The starting design is a nanobody that rests against a largely helical surface of a bacterial MerR family transcriptional regulator, gripping it almost entirely through the CDR3 loop. All structures and outcomes described here are computed predictions, not laboratory measurements.

Target sequence: MHIGELAREAGVNIQTIRFYEREKLLPQPARTSSGYRDYQPRDLDRVMFIRRNHEIGFTLAEIRQLLELHAALENMPQPMRHRPAEVREIIRLGRERLAQVNAKIGVLKEMKKQLEALVRHLEQSALITCPVAQSDGAATSRRPPRSLSRTRS

Starting nanobody: QVQLVESGGGSVQAGGSLRLSCAASGSTISGYTMAWFRQAPGKGREGVAVIGSNTYYADAVKGRFTISQDNAKNTLYLQMNSLKPEDTAMYYCAASLNLYGGISSLEPERNHYWGQGTQVTVSS

Predicted starting complex, target first:
């Protein structure tokens, strides 16, 4: 497929694909006999993978490490028992990448907790904020609303 | 090592339906990109459907076939509706070790583990 089709299918602009090529995140494609770039289905998958991980907050360096693990998985020895040292190294790389993913999950979980608390506060404040006419300075006050605080969950 | 066993093949008249199952053992399928392939007599093995981060179908089966998986049962499915004689083939379940979970797993060489296949025959 041509670069325009790749960009459309991946949901990115052409400049993004060119940027990934400059950063060595996307390999240079083969050329047609007419000199056009000829992208393959795996190039689409790779662009979509880079985009998704960048959107969730991975750095380009971290994405490069994930792409290296992917390449290692594609070249996994078969059967694995014939090359156990190579398999162990791939497992080690996988564990390192899993640790990085878990760290990102931890950051997102903390943001979720903060947003949940904020939204609960705003909802409670909107329910408590009542358009009650204020009494003049004569010290007469109305009873507060009867609603009770709920036990925190 | 994941082991894959297909079932649910058989003979059906054109316009009929079949549901293929692929039972996996030795590993959970949630760690793989799963796919269905088929091979007609005298032809190469061709990708039918992939389920991963997204779901992809070969053009010949779009709107007629549905891939799904049940991680609790460790099973991959292919619902085949509106079957045509051209769908006659040996159907294979496949799994790949990759992080993309995408359309390139429709290529036979991108898959690491294969079942033995189940025959689907569609008569006119």
């Amino acid at each position: 497929m041509h670069i325009g089709e790749l960009a459309r299918e991946a949901g990115v602009n052409i400049q993004t694909i060119r940027f990934y090529e400059r950063e060595k995140l996307l390999p240079q494609p083969a050329r047609t006999s007419s000199g056009y770039r000829d992208y393959q289905p795996r190039d689409l998958d790779r662009v979509m993978f880079i985009r998704r991980n960048h959107e969730i907050g991975f750095t380009l360096a971290e994405i490069r490490q994930l792409l290296e693990l992917h390449a290692a998985l594609e070249n996994m020895p078969q059967p694995m028992r014939h090359r156990p040292a190579e398999v162990r190294e791939i497992i080690r790389l996988g564990r390192e990448r899993l640790a990085q993913v878990n760290a990102k999950i931890g950051v997102l979980k903390e943001m979720k907790k903060q947003l949940e608390a904020l939204v609960r506060h705003l909802e409670q404040s909107a329910l408590i904020t009542c358009p009650v006419a204020q009494s003049d300075g004569a010290a007469t006050s109305r009873r507060p609303p009867r609603s009770l605080s709920r036990t925190r969950s | 090592q994941v082991q894959l066993v297909e079932s649910g093949g058989g003979s059906v008249q054109a316009g009929g339906s079949l549901r293929l199952s692929c039972a996996a053992s030795g590993s959970t399928i949630s760690g793989y990109t799963m796919a269905w392939f088929r091979q007609a007599p005298g032809k190469g093995r061709e990708g039918v459907a992939v389920i991963g981060s997204n779901t992809y179908y070969a053009d010949a089966v779009k709107g007629r076939f549905t891939i799904s998986q049940d991680n609790a049962k460790n099973t991959l499915y292919l619902q085949m509706n509106s079957l045509k004689p051209e769908d006659t083939a040996m159907y294979y379940c496949a799994a790949s070790l990759n992080l993309y979970g995408g359309i390139s797993s429709l290529e036979p060489e991108r898959n690491h583990y294969w079942g033995q296949g189940t025959q689907v025959t569609v008569s006119s």

Residues are numbered sequentially along each chain, without an antibody numbering scheme. The binder's Leu99 and Tyr100 sit side by side on a mostly hydrophobic patch around the target's Phe49 and His70. Further along the loop, Ile103 and Ser104 hydrogen bond to the target's Asp45. At the edge, the binder's Leu97 lies against the target's Met76, Arg110 pairs with the target's Glu74, and His112 hydrogen bonds to the backbone of the target's Leu73.

The first variant is I103Y. The binder's Ile103 leans on the target's Pro41 while its backbone bonds to Asp45. The variant's predicted engagement with the target fades, and the starting design stays. No reliable binding pose emerges, so the cause is uncertain, but the loop in its present form may not accommodate the larger ring.

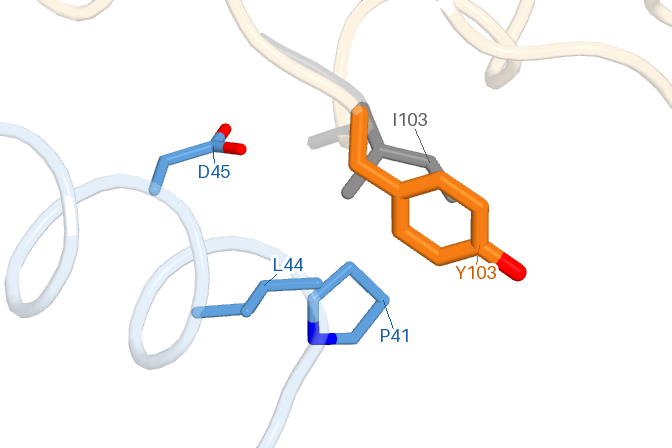
I103Y beside the target's Pro41, Leu44 and Asp45, with the old side chain in gray, the new one in orange and target residues in blue. Only one of the repeated predictions is pictured each time, with dashes for its possible hydrogen bonds; only those that persist from model to model count as bonds in the text.

N98L+L99T+I103N changes Ile103 along with Asn98, which rests on the target's His70, and Leu99, which nestles among the target's Phe49, Leu66, Leu69, His70 and Leu73. Relative to the best design so far, the combination seems to strongly disfavor complex formation. The variant cannot be placed with confidence. Putting a short, polar threonine on a greasy patch is a plausible cause, though the three replacements cannot be separated.

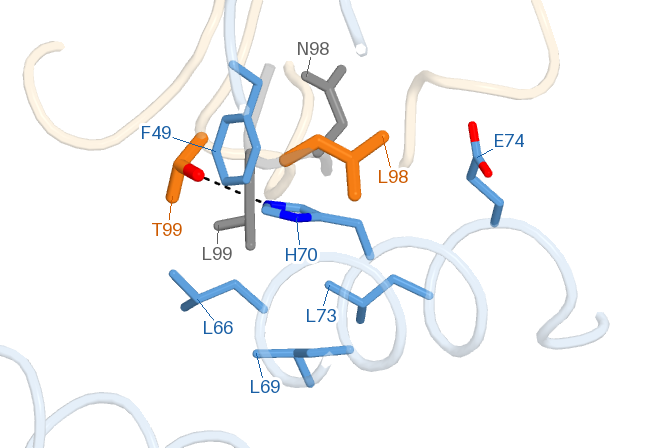
L99T and N98L with the target's Phe49, Leu66, Leu69, His70, Leu73 and Glu74.

In N54D+G102Y+I103H, Ile103 changes together with two lightly engaged binder residues: Asn54 in CDR2 grazes the target's Met48 and Arg52, and Gly102 brushes its Asp45. The predicted effect is reduced engagement. With no dependable pose to inspect, it is unclear whether the new charge or either new ring is responsible.

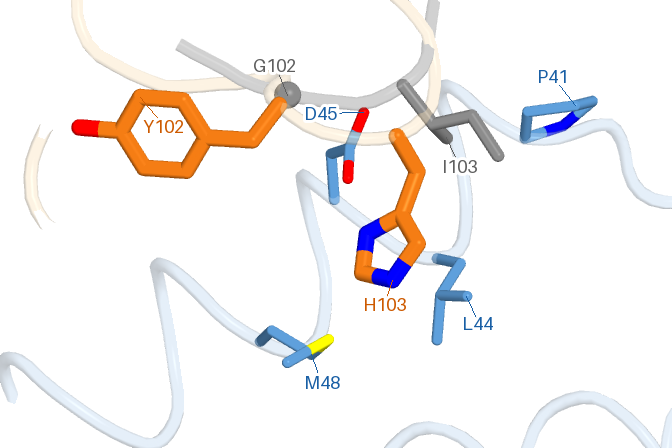
I103H and G102Y near the target's Pro41, Leu44, Asp45 and Met48.

L97P+N98L+I103R replaces the binder residues lying against the target's Met76, His70 and Pro41, respectively. It is expected to weaken the complex. Arg103 keeps the Pro41 and Asp45 contacts and adds a salt bridge to the target's Glu9, Leu98 reaches the target's His70 and Glu74, and His112 settles against the target's Gln78. However, Pro97 gives up Met76 and only skims the target's Leu73, while Tyr100 loses a hydrogen bond to the target's Arg46. The added contacts apparently fail to offset the lost packing or the constraint that proline puts on the loop.

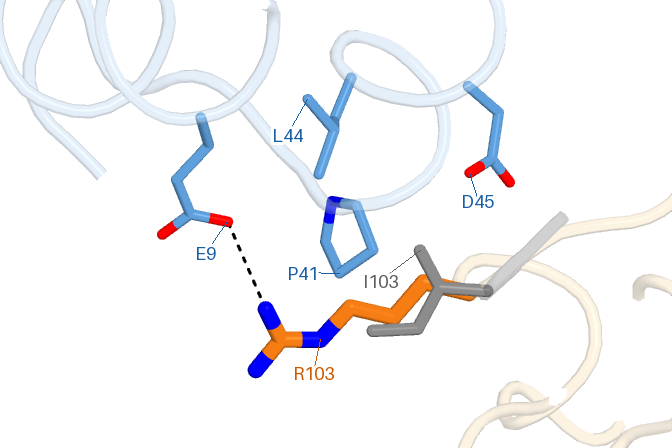
I103R with the target's Glu9, Pro41, Leu44 and Asp45.

Consider G102L alone, at the binder glycine that brushes the target's Asp45. Predicted affinity is lowered relative to the best design so far. No convincing pose results. Glycine allows backbone shapes that are costly for other residues, and this version of the loop may depend on that freedom.

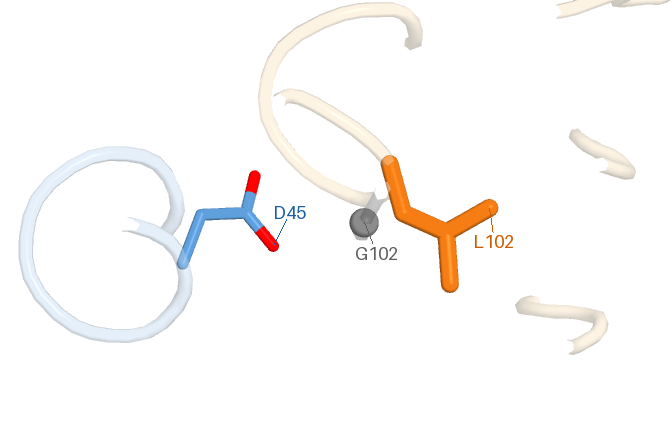
G102L next to the target's Asp45.

L97W+G102V+R110N alters the same glycine, the leucine on the target's Met76, and Arg110, which forms a salt bridge with the target's Glu74 but also lies near the like-charged Arg42. The variant's predicted engagement fades sharply, and its position on the target becomes uncertain. Added bulk, a stiffer backbone and the missing charge could each contribute.

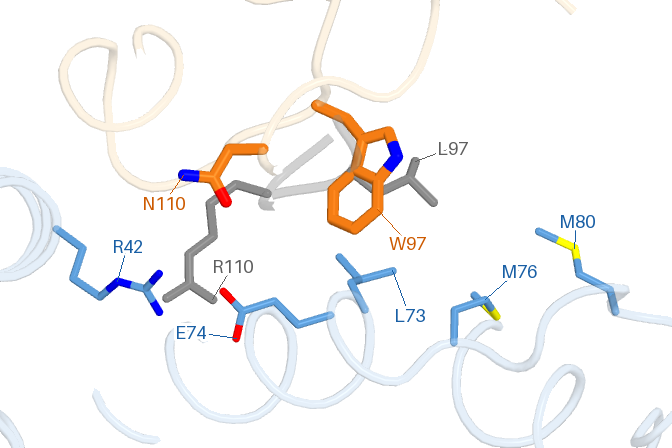
L97W and R110N among the target's Arg42, Leu73, Glu74, Met76 and Met80.

Next, L99D+G102P+I103P replaces the leucine on the target's hydrophobic patch and two binder residues beside its Asp45. This set seems to disfavor complex formation heavily, leaving no trustworthy pose. Chemistry suggests two problems: aspartate is costly to bury among nonpolar side chains, and proline lacks the backbone NH needed to donate a hydrogen bond to Asp45.

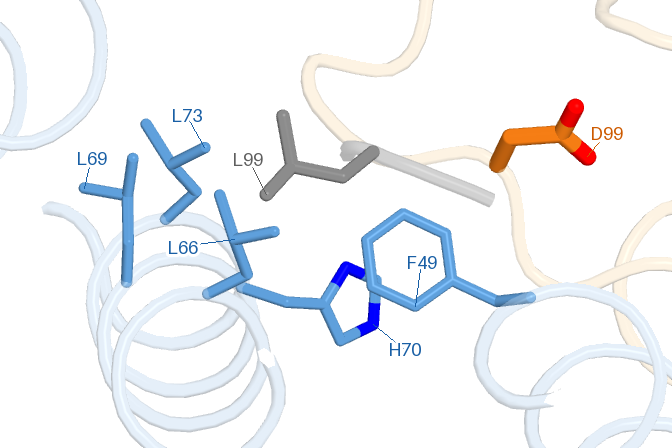
L99D, laid onto the earlier design's pose, with the target's Phe49, Leu66, Leu69, His70 and Leu73.

Y100N replaces the binder tyrosine that spreads across the target's Asp45, Arg46, Phe49, Leu67 and His70 and hydrogen bonds to Arg46. The computed effect is weaker engagement, with no well-defined pose. Asparagine can form hydrogen bonds, but it probably cannot cover the surface that the aromatic ring does.

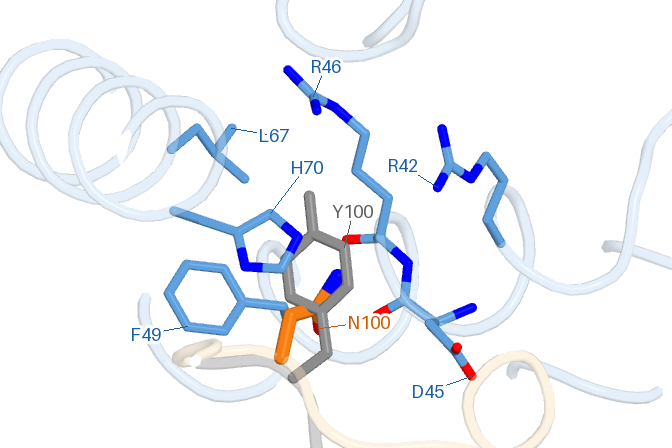
Y100N with the target's Arg42, Asp45, Arg46, Phe49, Leu67 and His70.

Y113L changes a residue at the end of CDR3 that only grazes the target's Gln78 and Met80. It is expected to leave the complex about as strong as before, and is not carried forward. Leu113 makes no consistent contact. The bond from the binder's Tyr100 to the target's Arg46 disappears, as does the salt bridge from Arg110 to the target's Glu74, suggesting that neither is essential.

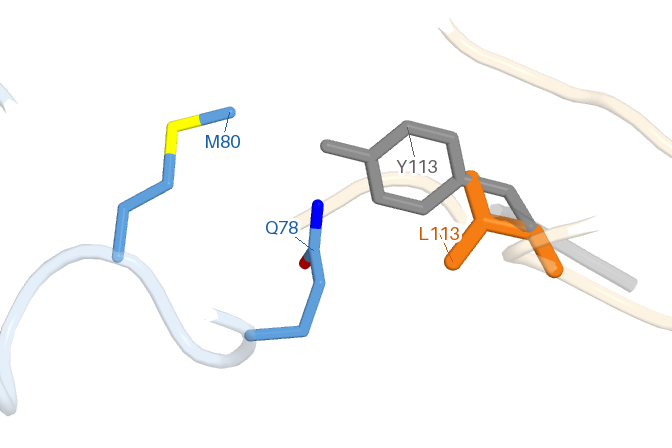
Y113L near the target's Gln78 and Met80.

Take Y56W, in CDR2, where the binder's tyrosine lightly touches the target's Met48 and Arg52. Predicted affinity is neither raised nor lowered appreciably, so the starting design remains the best so far. The tryptophan does rest against the target's Leu44, but this peripheral contact seems to add little.

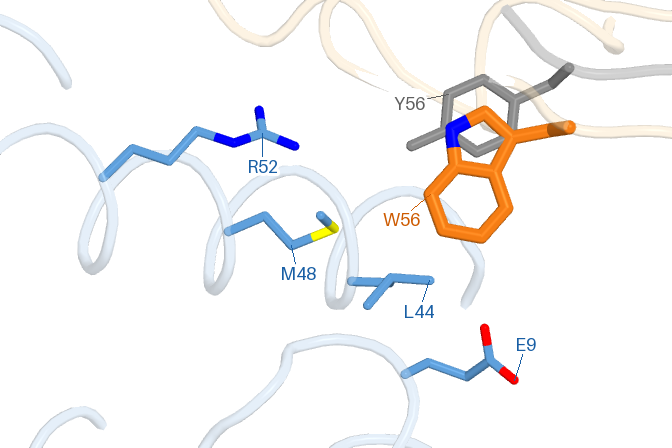
Y56W with the target's Glu9, Leu44, Met48 and Arg52.

Y100M+G102K+R110Q replaces the ring on the target's Phe49 and His70, the glycine by its Asp45, and the arginine paired with its Glu74. Engagement likely falls steeply, and no reliable pose is found. Losing the ring fits the result for Y100N, although the other replacements may share responsibility.

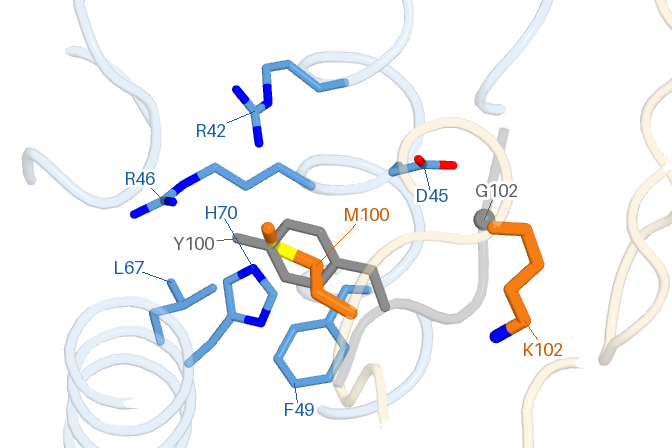
Y100M and G102K with the target's Arg42, Asp45, Arg46, Phe49, Leu67 and His70.

L99N changes only the binder leucine that sits among the target's Phe49, Leu66, Leu69 and Leu73 and bonds through its backbone to His70. It seems to strongly disfavor complex formation, and the variant has no settled pose. Asparagine is close to leucine in size, so polarity is the likely problem. That reading also fits the variants carrying threonine or aspartate here.

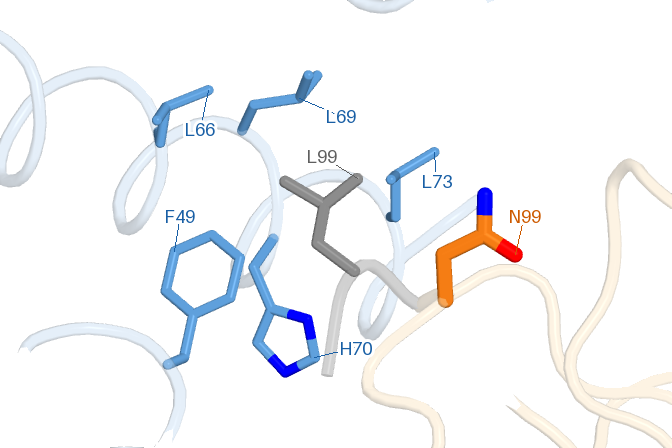
L99N, laid onto the earlier design's pose, with the target's Phe49, Leu66, Leu69, His70 and Leu73.

One position earlier, N98G removes the binder side chain that rests on the target's His70. The predicted effect is improved engagement, and this variant becomes the best design so far. Gly98 hardly touches His70, and Tyr100 loses its hydrogen bond to the target's Arg46, so the contacts do not explain the gain. Glycine may let the loop seat Leu99 and Tyr100 with less strain.

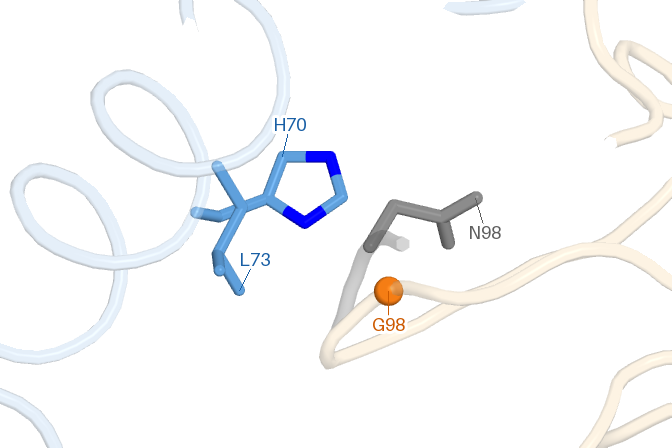
N98G beside the target's His70 and Leu73.

Building on N98G, Y56F+G98F+S104F puts phenylalanine at three binder positions. Tyr56 now skims the target's Leu44 and Met48, Gly98 skims its His70, and Ser104 lies against its Pro41 and Arg42 while bonding to Asp45 through both backbone and side chain. The combination is expected to weaken the complex greatly, and it yields no credible pose. Phe104 has no hydroxyl to offer Asp45, and Phe98 undoes the helpful glycine. Either could matter.

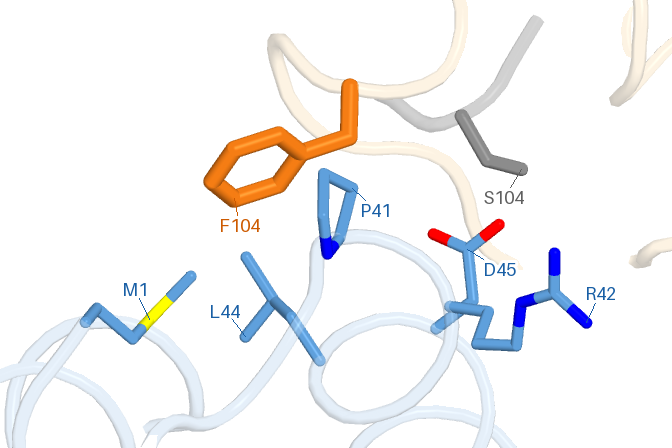
S104F with the target's Met1, Pro41, Arg42, Leu44 and Asp45.

Now consider Y56F+G101Q+I103D, which changes the same CDR2 tyrosine, a binder glycine just touching the target's Asp45, and the isoleucine whose backbone bonds to that aspartate. Predicted affinity drops far below that of the best design so far, with no dependable pose. Repulsion between the binder's new Asp103 and the target's Asp45 is plausible, but this variant does not isolate it.

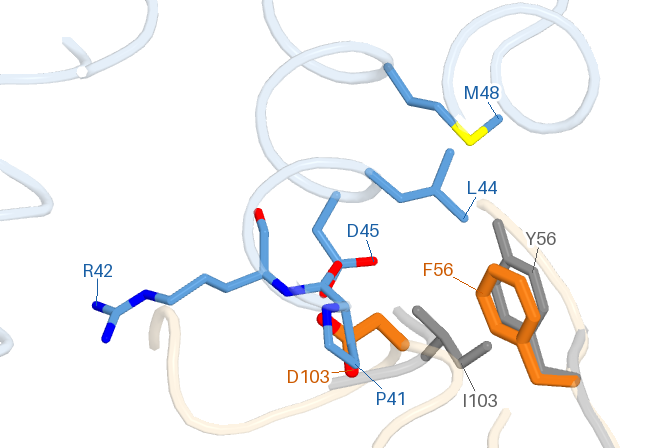
I103D and Y56F, laid onto the earlier design's pose, with the target's Pro41, Arg42, Leu44, Asp45 and Met48.

G102L comes up again, this time on the N98G design, where the backbone of the binder's Gly102 hydrogen bonds to the target's Asp45. The variant's engagement likely intensifies, and it becomes the best design so far. Leu102 keeps the backbone bond, and the binder's Tyr113 now rests against the target's Gln78. The leucine gains no packing of its own on the target, so it may act by steadying the loop. Since the same replacement hurt the starting design, its benefit appears to depend on Gly98.

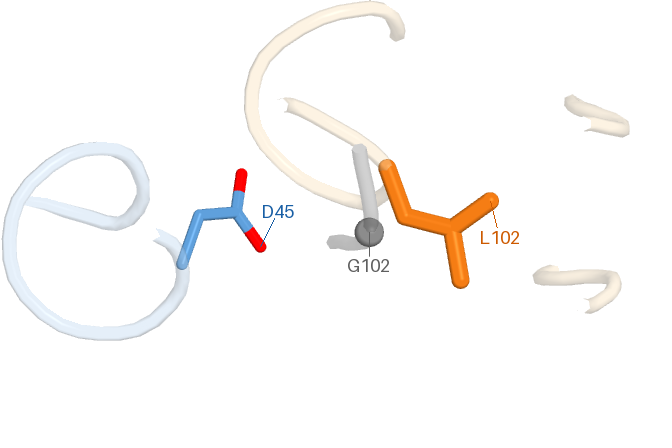
G102L and the target's Asp45.

Y32L+I103Y+P108V is made on the design carrying N98G+G102L. The binder's Tyr32, in CDR1, and Pro108 have no lasting contact with the target, while Ile103 lies on the target's Pro41 and Leu44 and bonds through its backbone to Asp45. The combination seems to favor complex formation and is kept. Tyr103 preserves the backbone bond and spreads over the target's Leu44, Asp45 and Met48 while leaving Pro41. Leu32 and Val108 stay off the interface, and the binder's Tyr113 loses a hydrogen bond to the target's Gln78. The ring's new packing may help, but I103Y alone hurt the starting design, so the accompanying or earlier replacements probably matter too.

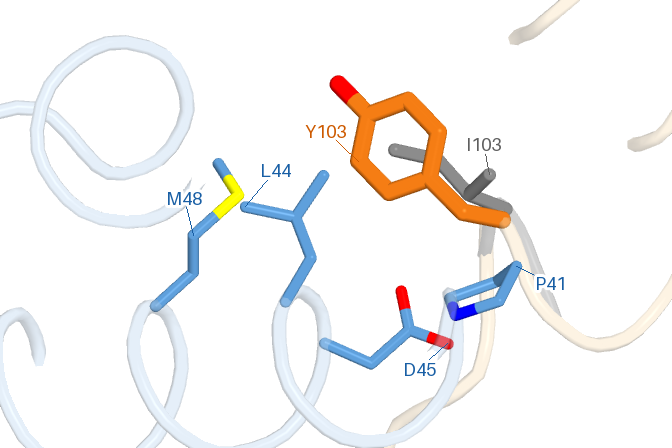
I103Y with the target's Pro41, Leu44, Asp45 and Met48.

The best design overall carries Y32L+N98G+G102L+I103Y+P108V. It is predicted to bind far better than the start, with a confidently modelled interface.

Final nanobody: QVQLVESGGGSVQAGGSLRLSCAASGSTISGLTMAWFRQAPGKGREGVAVIGSNTYYADAVKGRFTISQDNAKNTLYLQMNSLKPEDTAMYYCAASLGLYGLYSSLEVERNHYWGQGTQVTVSS

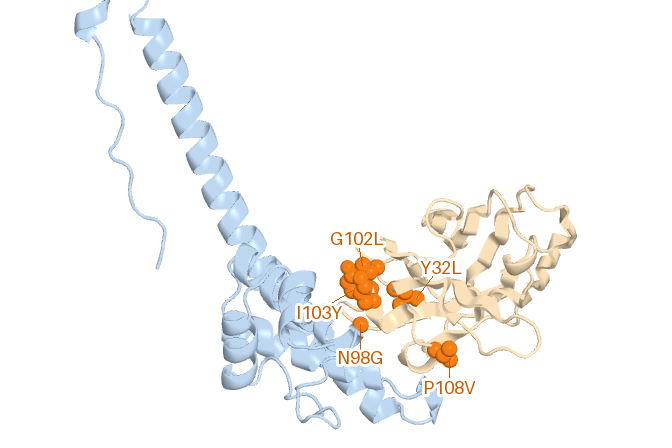
The whole final complex, with the target in pale blue, the binder in pale orange and side chains that differ from the start as orange spheres.

For this target, the predictions favor a CDR3 anchored in two places. One is the patch formed by the target's Phe49, Leu66, Leu67, Leu69, His70 and Leu73, which suits a hydrophobic leucine at binder position 99 and a broad aromatic side chain at 100. The other is the target's Asp45, which takes hydrogen bonds from the binder's backbone at 102 through 104 and from the small hydroxyl side chain of Ser104.

Around these anchors, the predictions favor glycine at binder position 98 and, with it in place, leucine at 102. Tyrosine at 103 suits the target's Leu44 and Met48 in the final combination, though not in the starting loop. The binder's Leu97, Arg110 and His112 line the edge formed by the target's Leu73, Glu74, Met76 and Gln78, while the single replacements at binder positions 56 and 113 make little difference.

The clearest things to avoid are a polar residue at 99 and loss of the ring at 100. Proline or a negative charge near the target's Asp45, and bulk at 104, also look unfavorable, though that evidence comes only from combined replacements. Elsewhere in the loop, a replacement that is predicted to hurt on one design can be worth retesting once nearby residues have changed.